Target, a bacterial NUDIX hydrolase: MEAGQPRTLAQVAVSRSKSKSESRHGDADVRAAGGVVRRYRGVTHRLEVALVHRPRYDDWSFPKGKRDGKETDQETAIREVAEETGFRCTLGADLGAVSYSDAYGRSKVVRYWVMDLAADEDGETFEPNREVDELRWCRPRQADRLLSYDHDRVLLDRLKQVRA
Starting design, a nanobody: QVQLQESGGGLVQPGGSLRLSCAASGRGFSVYTMGWFRQAPGKGREFVASIRRNGDTTDYTDSVKGRFTISRDNAKNTMYLQMNNLKPEDTATYYCARERLFLYSNGEGAYYHWGQGTQVTVSS

Co-folded model of the target and the binder:
Amino acid sequence: MEAGQPRTLAQVAVSRSKSKSESRHGDADVRAAGGVVRRYRGVTHRLEVALVHRPRYDDWSFPKGKRDGKETDQETAIREVAEETGFRCTLGADLGAVSYSDAYGRSKVVRYWVMDLAADEDGETFEPNREVDELRWCRPRQADRLLSYDHDRVLLDRLKQVRA
Amino acid sequence: QVQLQESGGGLVQPGGSLRLSCAASGRGFSVYTMGWFRQAPGKGREFVASIRRNGDTTDYTDSVKGRFTISRDNAKNTMYLQMNNLKPEDTATYYCARERLFLYSNGEGAYYHWGQGTQVTVSS
């Protein structure tokens, strides 16, 4: 799957309730959902986020996947994160959607949430699988360097904004 | 989409044994709590047993404790129910279920993905 160019969704964060923006997201050819899984590490409580590596594409991204059946986007996000990372998570702040077109002209919309590890989850249960062969906990600056796509880097900026 | 396929049902005499299997398709079997439910004709679906992701916590309805053992093999994406000392009251269609991963529990009961069921008949 080829990653498309992100649309300038930064400008739509304000006007999403206006007809056309919401209609574009609702009319996407591919709908998916995912999560920015975070934890706070060490005595200084440094923020880390979980990135996953897909060997098929040799890329680094946040965990995400397509809807299954009649799931909501929130349910999809939790399920896909759990299946790709092995982490059960709770849903936090809404990070909005990222949309882009692939080389074949299909529009894609991926909705993201902040996620925290569930109380009984230690963040060490990842095991490689066919889709994801590595998981890395990264500080935001490290994540910015490691992520393969600009549309994913936008989520790091949004993470800062919802915490402010 | 996940699919769950039960097998191992059949006709058995009282006191006999059966082992049910549930094969799960898809990714992430090891993150899910899995369960067995059963439904006798004319009755609602009832909980039988459940097993948490690592097999470390199991739960059983009272009428099967000591007779049924739930287990799982995460490497094979498979869950099992060993049923011993079967009684006519155990006659039912048995369903494999995968518990939904919930973010919020605002009064909602657990939502399960279900298999098609396998018939267990205990009759002399």
Everything that follows, the structures as much as the changes in binding, was computed and not measured.

## Round 1: L101→P

What happens when a leucine in the nanobody's third binding loop, CDR3, becomes proline? The parent, meaning the best design so far, is here the starting design, and residues are numbered straight along each chain.

L101→P is predicted to destabilize the complex severely, so the parent keeps L101. In the parent's model, L101 only lightly touches the target's I78, R79, A82 and R88. The variant gives no pose that can be trusted, so nothing can be said about what P101 touches. Proline stiffens a backbone, which may disturb the loop; the light contacts alone don't account for so large a drop.

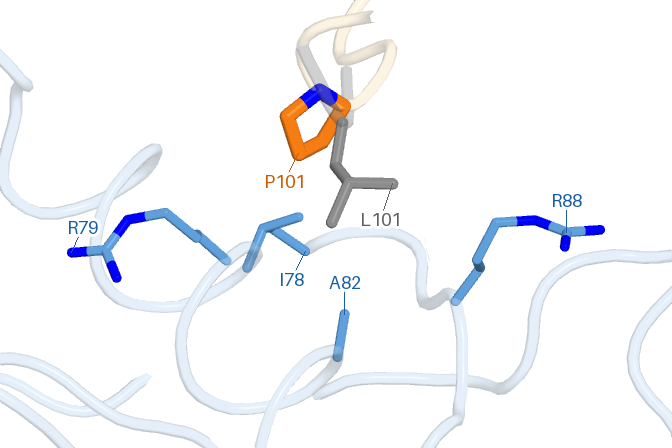
L101→P modelled on the parent's pose, with the old side chain in gray, the new one in orange and the target's I78, R79, A82 and R88 in blue. The close-ups each come from a single predicted structure, whose polar contacts are dashed; the description keeps to bonds found in a majority of the models.

## Round 2: R53→L + R100→N

Can the binder give up two arginines at once, one in CDR2 and one in CDR3?

Predicted binding is far weaker, and both arginines stay. In the parent, R53's side chain hydrogen-bonds to the backbone of the target's G86 and forms a salt bridge with E121, although it also sits near the like-charged R88. R100 has no steady contact. Leucine cannot form a salt bridge, which probably hurts at position 53, but the two substitutions came together and neither can be blamed alone. The variant's own pose is too uncertain to read.

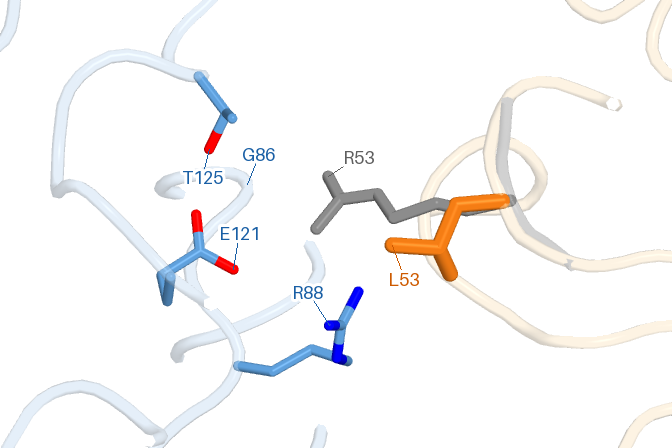
R53→L modelled on the parent's pose, beside the target's G86, R88, E121 and T125.

## Round 3: Y32→N + L101→A

What if two larger side chains are trimmed, the tyrosine in CDR1 to asparagine and the leucine in CDR3 to alanine?

The pair is predicted to destabilize the complex by a wide margin, and the parent is unchanged. Y32 had packed against the target's E83 and hydrogen-bonded to it, while L101 made only its light contacts with I78, R79, A82 and R88. Both replacements are smaller, and asparagine has no aromatic ring, so lost packing is a reasonable guess. How the loss divides between the two positions is unknown, since the model commits to no clear arrangement.

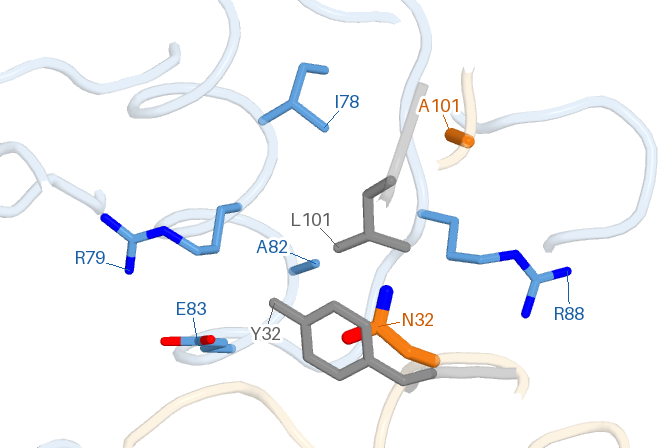
Y32→N and L101→A modelled on the parent's pose, near the target's I78, R79, A82, E83 and R88.

## Round 4: Y32→Q + R53→Q

Glutamine is polar and can hydrogen-bond. Is that enough to stand in for both Y32 in CDR1 and R53 in CDR2?

Apparently not: predicted binding drops sharply, and Y32 and R53 remain in the parent. The parent's Y32 packs on and hydrogen-bonds to E83, and its R53 reaches the backbone of G86 and pairs with E121. Glutamine carries neither an aromatic ring nor a charge, which may be why it is a poor substitute. Once more the two effects are tangled, and the variant's contacts cannot be read with confidence.

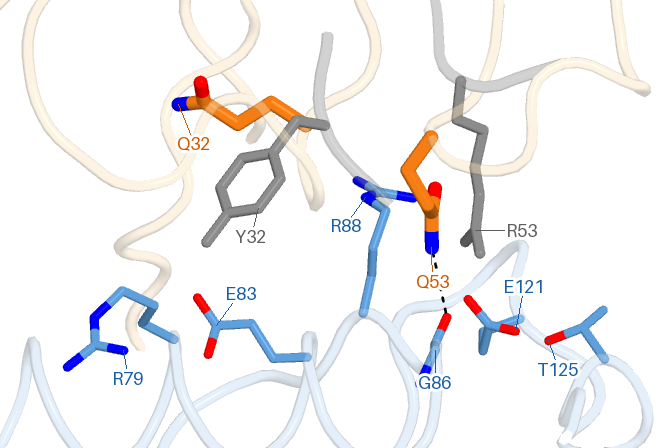
Y32→Q and R53→Q, with the target's R79, E83, G86, R88, E121 and T125.

## Round 5: R27→F

R27 sits in CDR1. What does the interface lose, or gain, if this arginine becomes phenylalanine?

On its own, this substitution is predicted to destabilize the complex strongly, and R27 is kept. The parent's arginine faces a cluster of acids on the target, forming salt bridges with E80, E83, E84 and E131 and packing on the last three. Its one awkward neighbor is R79, which has the same charge. Phenylalanine is bulky but uncharged, so the likely cause is the loss of a positive charge amid all those glutamates. No reliable pose shows where F27 would go.

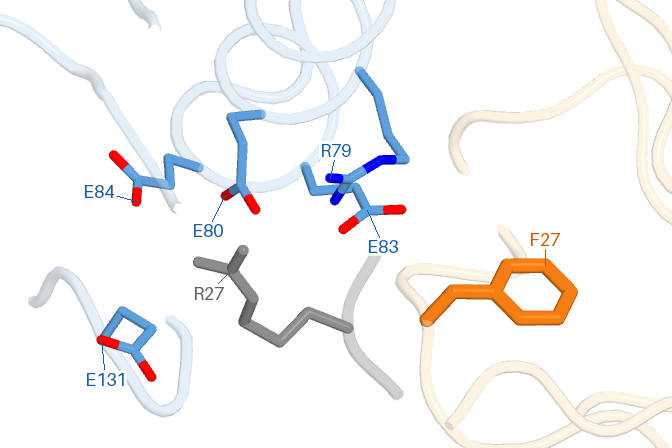
R27→F, with the target's R79, E80, E83, E84 and E131.

## Round 6: V31→S + R100→E

Suppose CDR1 swaps a greasy valine for a small polar serine, while CDR3 reverses a charge. Does the complex tolerate it?

Predicted binding becomes much weaker, and neither substitution is carried forward. V31 packs on the target's A82 and G86 in the parent; R100 has no steady partner there. Serine is smaller and more polar than valine, so it would be expected to pack less well. That is only half of the round, though, and the charge reversal at 100 may matter just as much. The modelled variant has no dependable placement to settle the matter.

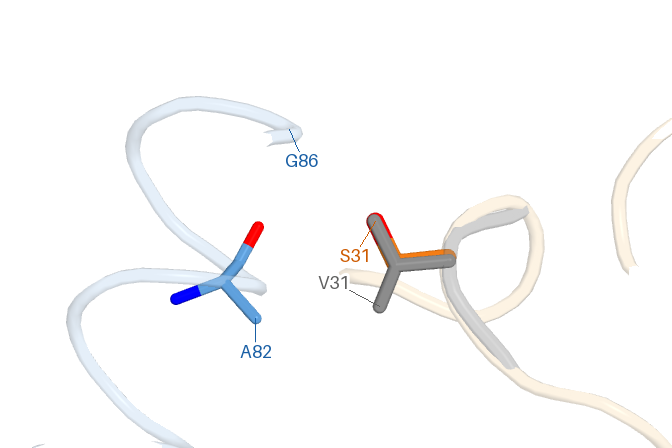
V31→S modelled on the parent's pose, beside the target's A82 and G86.

## Round 7: L101→P + Y112→D

Proline returns at 101, this time with aspartate replacing a tyrosine near the end of CDR3. Does the company change the result?

It doesn't rescue it: the complex is again predicted to be far less stable, and the parent keeps L101 and Y112. L101→P was just as clearly harmful alone in round 1, so it could account for this result by itself. Y112 makes no steady contact in the parent, and the round says little about it. As before, the variant's contacts can't be trusted.

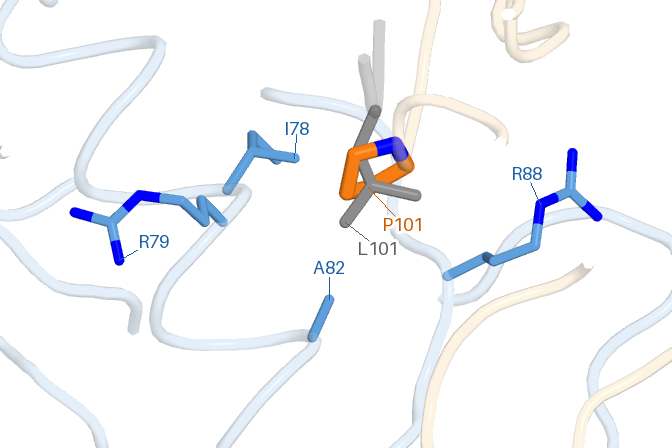
L101→P, with the target's I78, R79, A82 and R88.

## Round 8: Y32→N + L101→K

Asparagine is back at 32, now paired with lysine at 101. Could a long, charged side chain do better there than alanine did?

Predicted binding is again much weaker, and the parent stands. L101's light contacts include the target's R79 and R88, both positively charged, so a lysine would probably be unwelcome beside them. Y32→N also removes the ring that packs on E83. Because rounds 3 and 8 share that substitution, they cannot show what either change at 101 does alone. The interface of this variant is left unresolved.

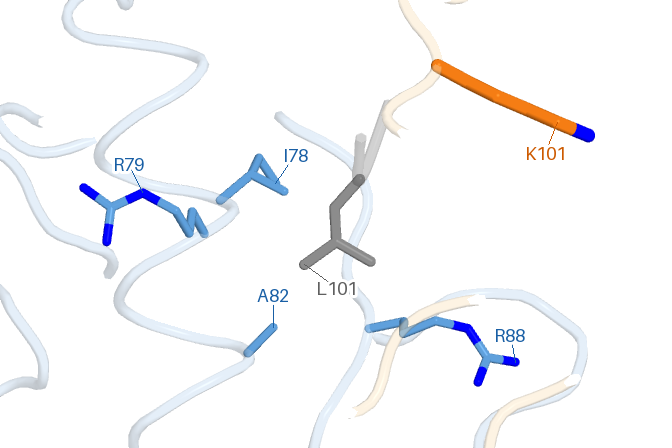
L101→K modelled on the parent's pose, near the target's I78, R79, A82 and R88.

## Round 9: Y32→D

Now position 32 is tested by itself. What does an aspartate do in place of the tyrosine?

It is predicted to destabilize the complex greatly, and Y32 stays. Here the effect belongs to one residue. The parent's tyrosine packs on E83 and hydrogen-bonds to it; aspartate has no ring and brings a negative charge toward a residue that is already negative. Repulsion and lost packing are both plausible, though without a confident pose the model cannot say which dominates.

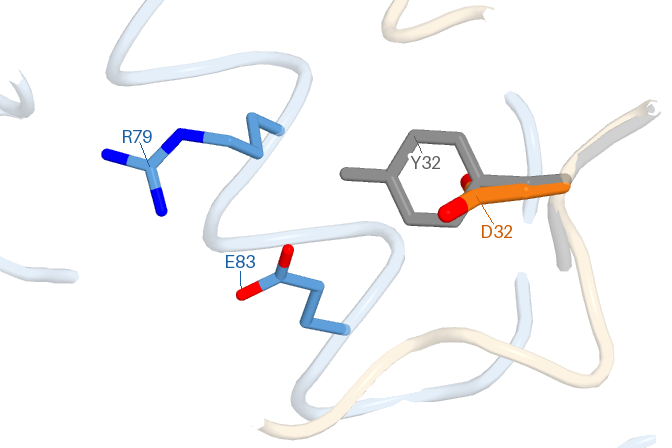
Y32→D modelled on the parent's pose, beside the target's R79 and E83.

## Round 10: V31→S + Y32→K

If a negative charge fails near E83, would a positive one succeed? Lysine takes position 32, with serine next to it at 31.

No: predicted binding is far weaker, and V31 and Y32 are both retained. Lysine's charge is opposite to that of E83, yet the pair still fails. The parent's V31 packs on A82 and G86, and its Y32 packs on E83, so both substitutions give up a side chain suited to packing. That may outweigh any gain in charge, but the round cannot separate the neighbors, and their new contacts are unknown.

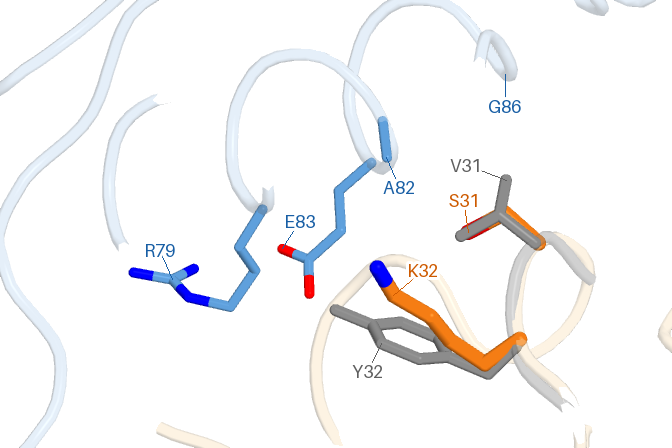
V31→S and Y32→K modelled on the parent's pose, with the target's R79, A82, E83 and G86.

## Round 11: G28→K

G28, also in CDR1, has no side chain to speak of. What if it gains a long, positively charged one?

The complex is predicted to be less stable, a plain loss rather than a drastic one, and the glycine stays. G28 just grazes the target's E83. Charge alone would suggest that lysine should suit that glutamate, so the contacts don't explain the result. No firm pose emerges to show where K28 points.

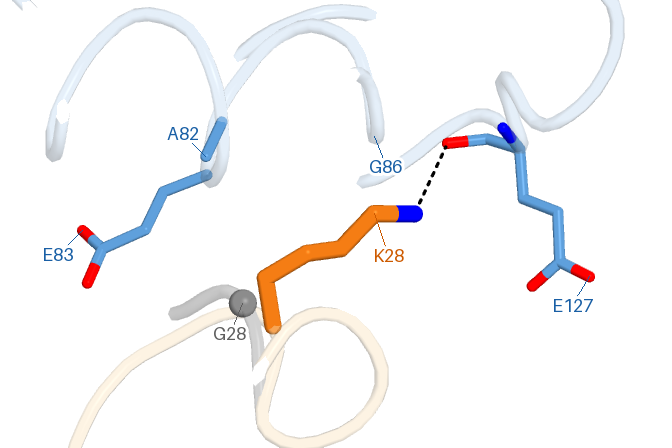
G28→K, with the target's A82, E83, G86 and E127.

## Round 12: Y104→E

Y104 lies in CDR3 and has no steady contact with the target in the parent. Is it therefore free to become glutamate?

Not according to the model, in which binding is weaker, though not drastically so; Y104 is kept. With no contact to lose, the parent's interface offers no explanation, and the variant's pose is too doubtful to supply one. A residue that looks idle in a model is not necessarily replaceable.

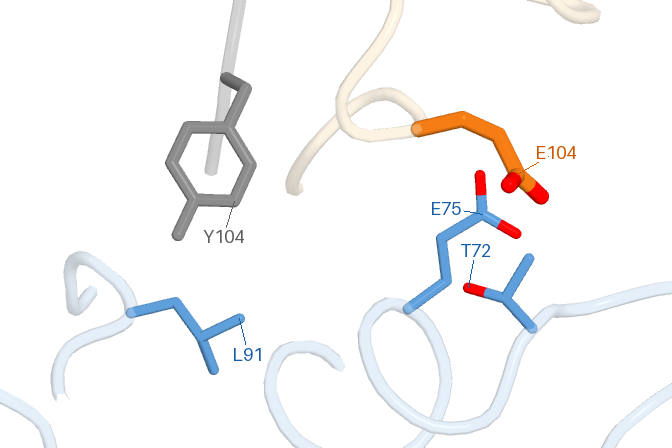
Y104→E modelled on the parent's pose, near the target's T72, E75 and L91.

## Round 13: G28→K + R98→N

Lysine at 28 returns, joined by a CDR3 substitution that replaces an arginine with asparagine. What does the second change add?

Together they are predicted to destabilize the complex severely, and the parent remains as it was. G28→K alone cost less in round 11, which hints that R98→N adds harm of its own. The parent's R98 forms a salt bridge with the target's E83, and uncharged asparagine cannot. That is an inference from two rounds, not an isolated test, and the pair's contacts remain unclear.

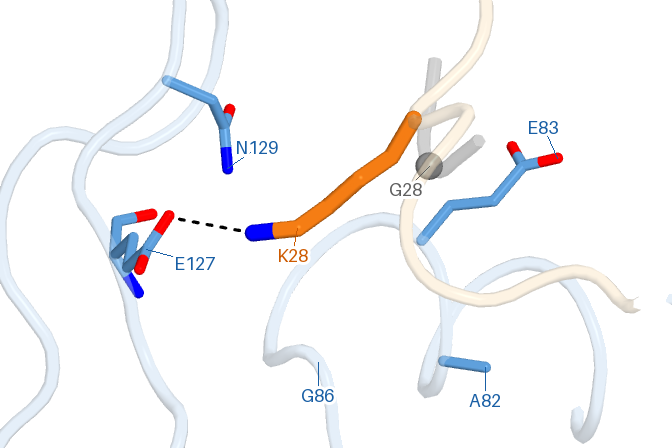
G28→K, with the target's A82, E83, G86, E127 and N129.

## Round 14: G28→S + L103→I

These are gentler swaps: glycine to small serine in CDR1, and leucine to its close relative isoleucine in CDR3. Are they gentle enough?

Predicted binding is still weaker, by a moderate step, and both original residues stay. L103 packs on the target's I78 and L91, while G28 barely meets E83. Isoleucine is as greasy as leucine but differently shaped, so fit could be the issue. Equally, the serine could be. The contacts don't decide, and the variant's pose is no help.

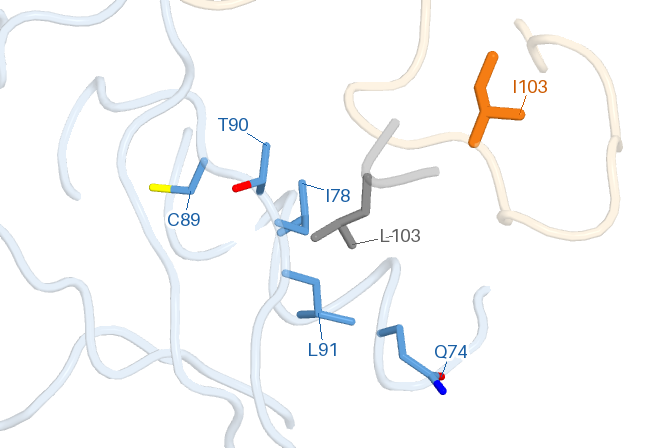
L103→I modelled on the parent's pose, with the target's Q74, I78, C89, T90 and L91.

## Round 15: E99→D + F102→L

Neither E99 nor F102, both in CDR3, steadily touches the target in the parent. What can a shorter acid and a smaller greasy residue do there?

This pair is predicted to stabilize the complex by a large margin, and both substitutions enter the new parent. D99 now forms a salt bridge with the target's R88, and L102 packs on I78. Elsewhere, L101 packs on R79 and A82, Y104 hydrogen-bonds to R88, and R53 no longer crowds R88 with its like charge. An acid pairing with R88 is a sensible source of gain, but the credit belongs to the pair until each substitution is tried alone.

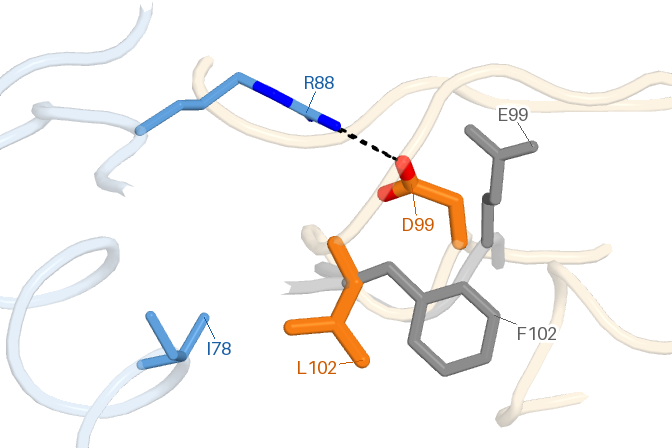
E99→D and F102→L, with the target's I78 and R88.

## Round 16: Y32→F

With D99 and L102 in place, position 32 comes up again. What if tyrosine loses only its hydroxyl and becomes phenylalanine?

Predicted binding is stronger, a clear gain, and F32 joins the parent. The hydrogen bond to E83 disappears, but the ring still packs on that residue. Around it, R27 packs on E84 and N129 and is no longer close to R79, and V31 packs on R88; L102 loses its packing on I78. The ring seems to matter more than the hydroxyl, which fits the failures of N, Q, D and K here, though only D was tried alone.

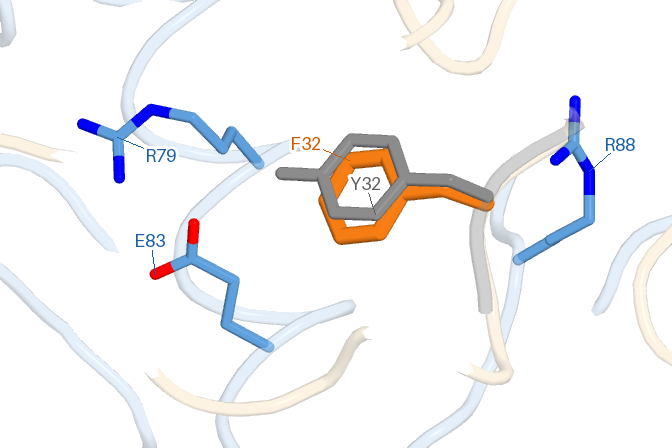
Y32→F, with the target's R79, E83 and R88.

The best design overall is therefore the starting nanobody with E99→D + F102→L + Y32→F, and its predicted binding is far stronger than the start's.
Final design: QVQLQESGGGLVQPGGSLRLSCAASGRGFSVFTMGWFRQAPGKGREFVASIRRNGDTTDYTDSVKGRFTISRDNAKNTMYLQMNNLKPEDTATYYCARDRLLLYSNGEGAYYHWGQGTQVTVSS

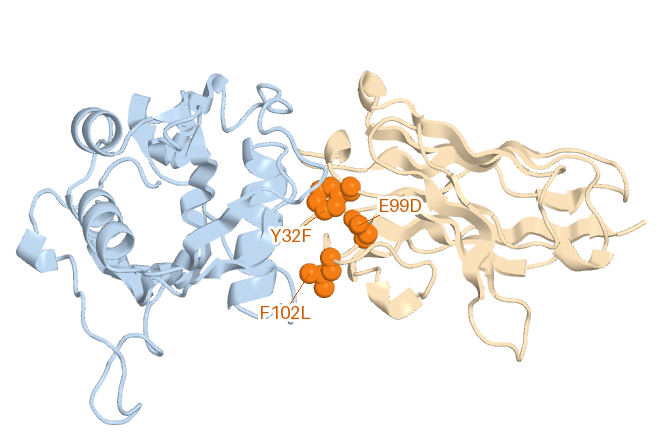
The whole final complex, with the target in pale blue, the binder in pale orange and the side chains that differ from the start as orange spheres.

## What this target wants from a binder

The predictions favor positive charge against the target's acidic surface. R27 faces E80, E83, E84 and E131, and losing it alone was very costly. R98 pairs with E83 and R53 with E121; both look worth keeping, though their replacements were tested only in company. R100 also failed only in company, and in the final model it pairs with E75.

Position 32 favors an aromatic ring against E83, with phenylalanine ahead of tyrosine. An acid there is best avoided, and polar or lysine replacements fared badly in pairs. Next to it, a greasy valine at 31 appears to suit A82, G86, F87 and R88 better than serine, again without an isolated test.

In CDR3, the target's R88 seems to welcome an acid, as D99 provides, and leucine suits position 102, but those two arrived together. Leucine at 101 is favored among I78, R79, A82 and R88; proline there is the clearest thing to avoid. Y104, idle at first, hydrogen-bonds to R88 and D120 in the final model, and glutamate in its place was unfavorable. G28 is best left as glycine, for reasons the contacts don't reveal.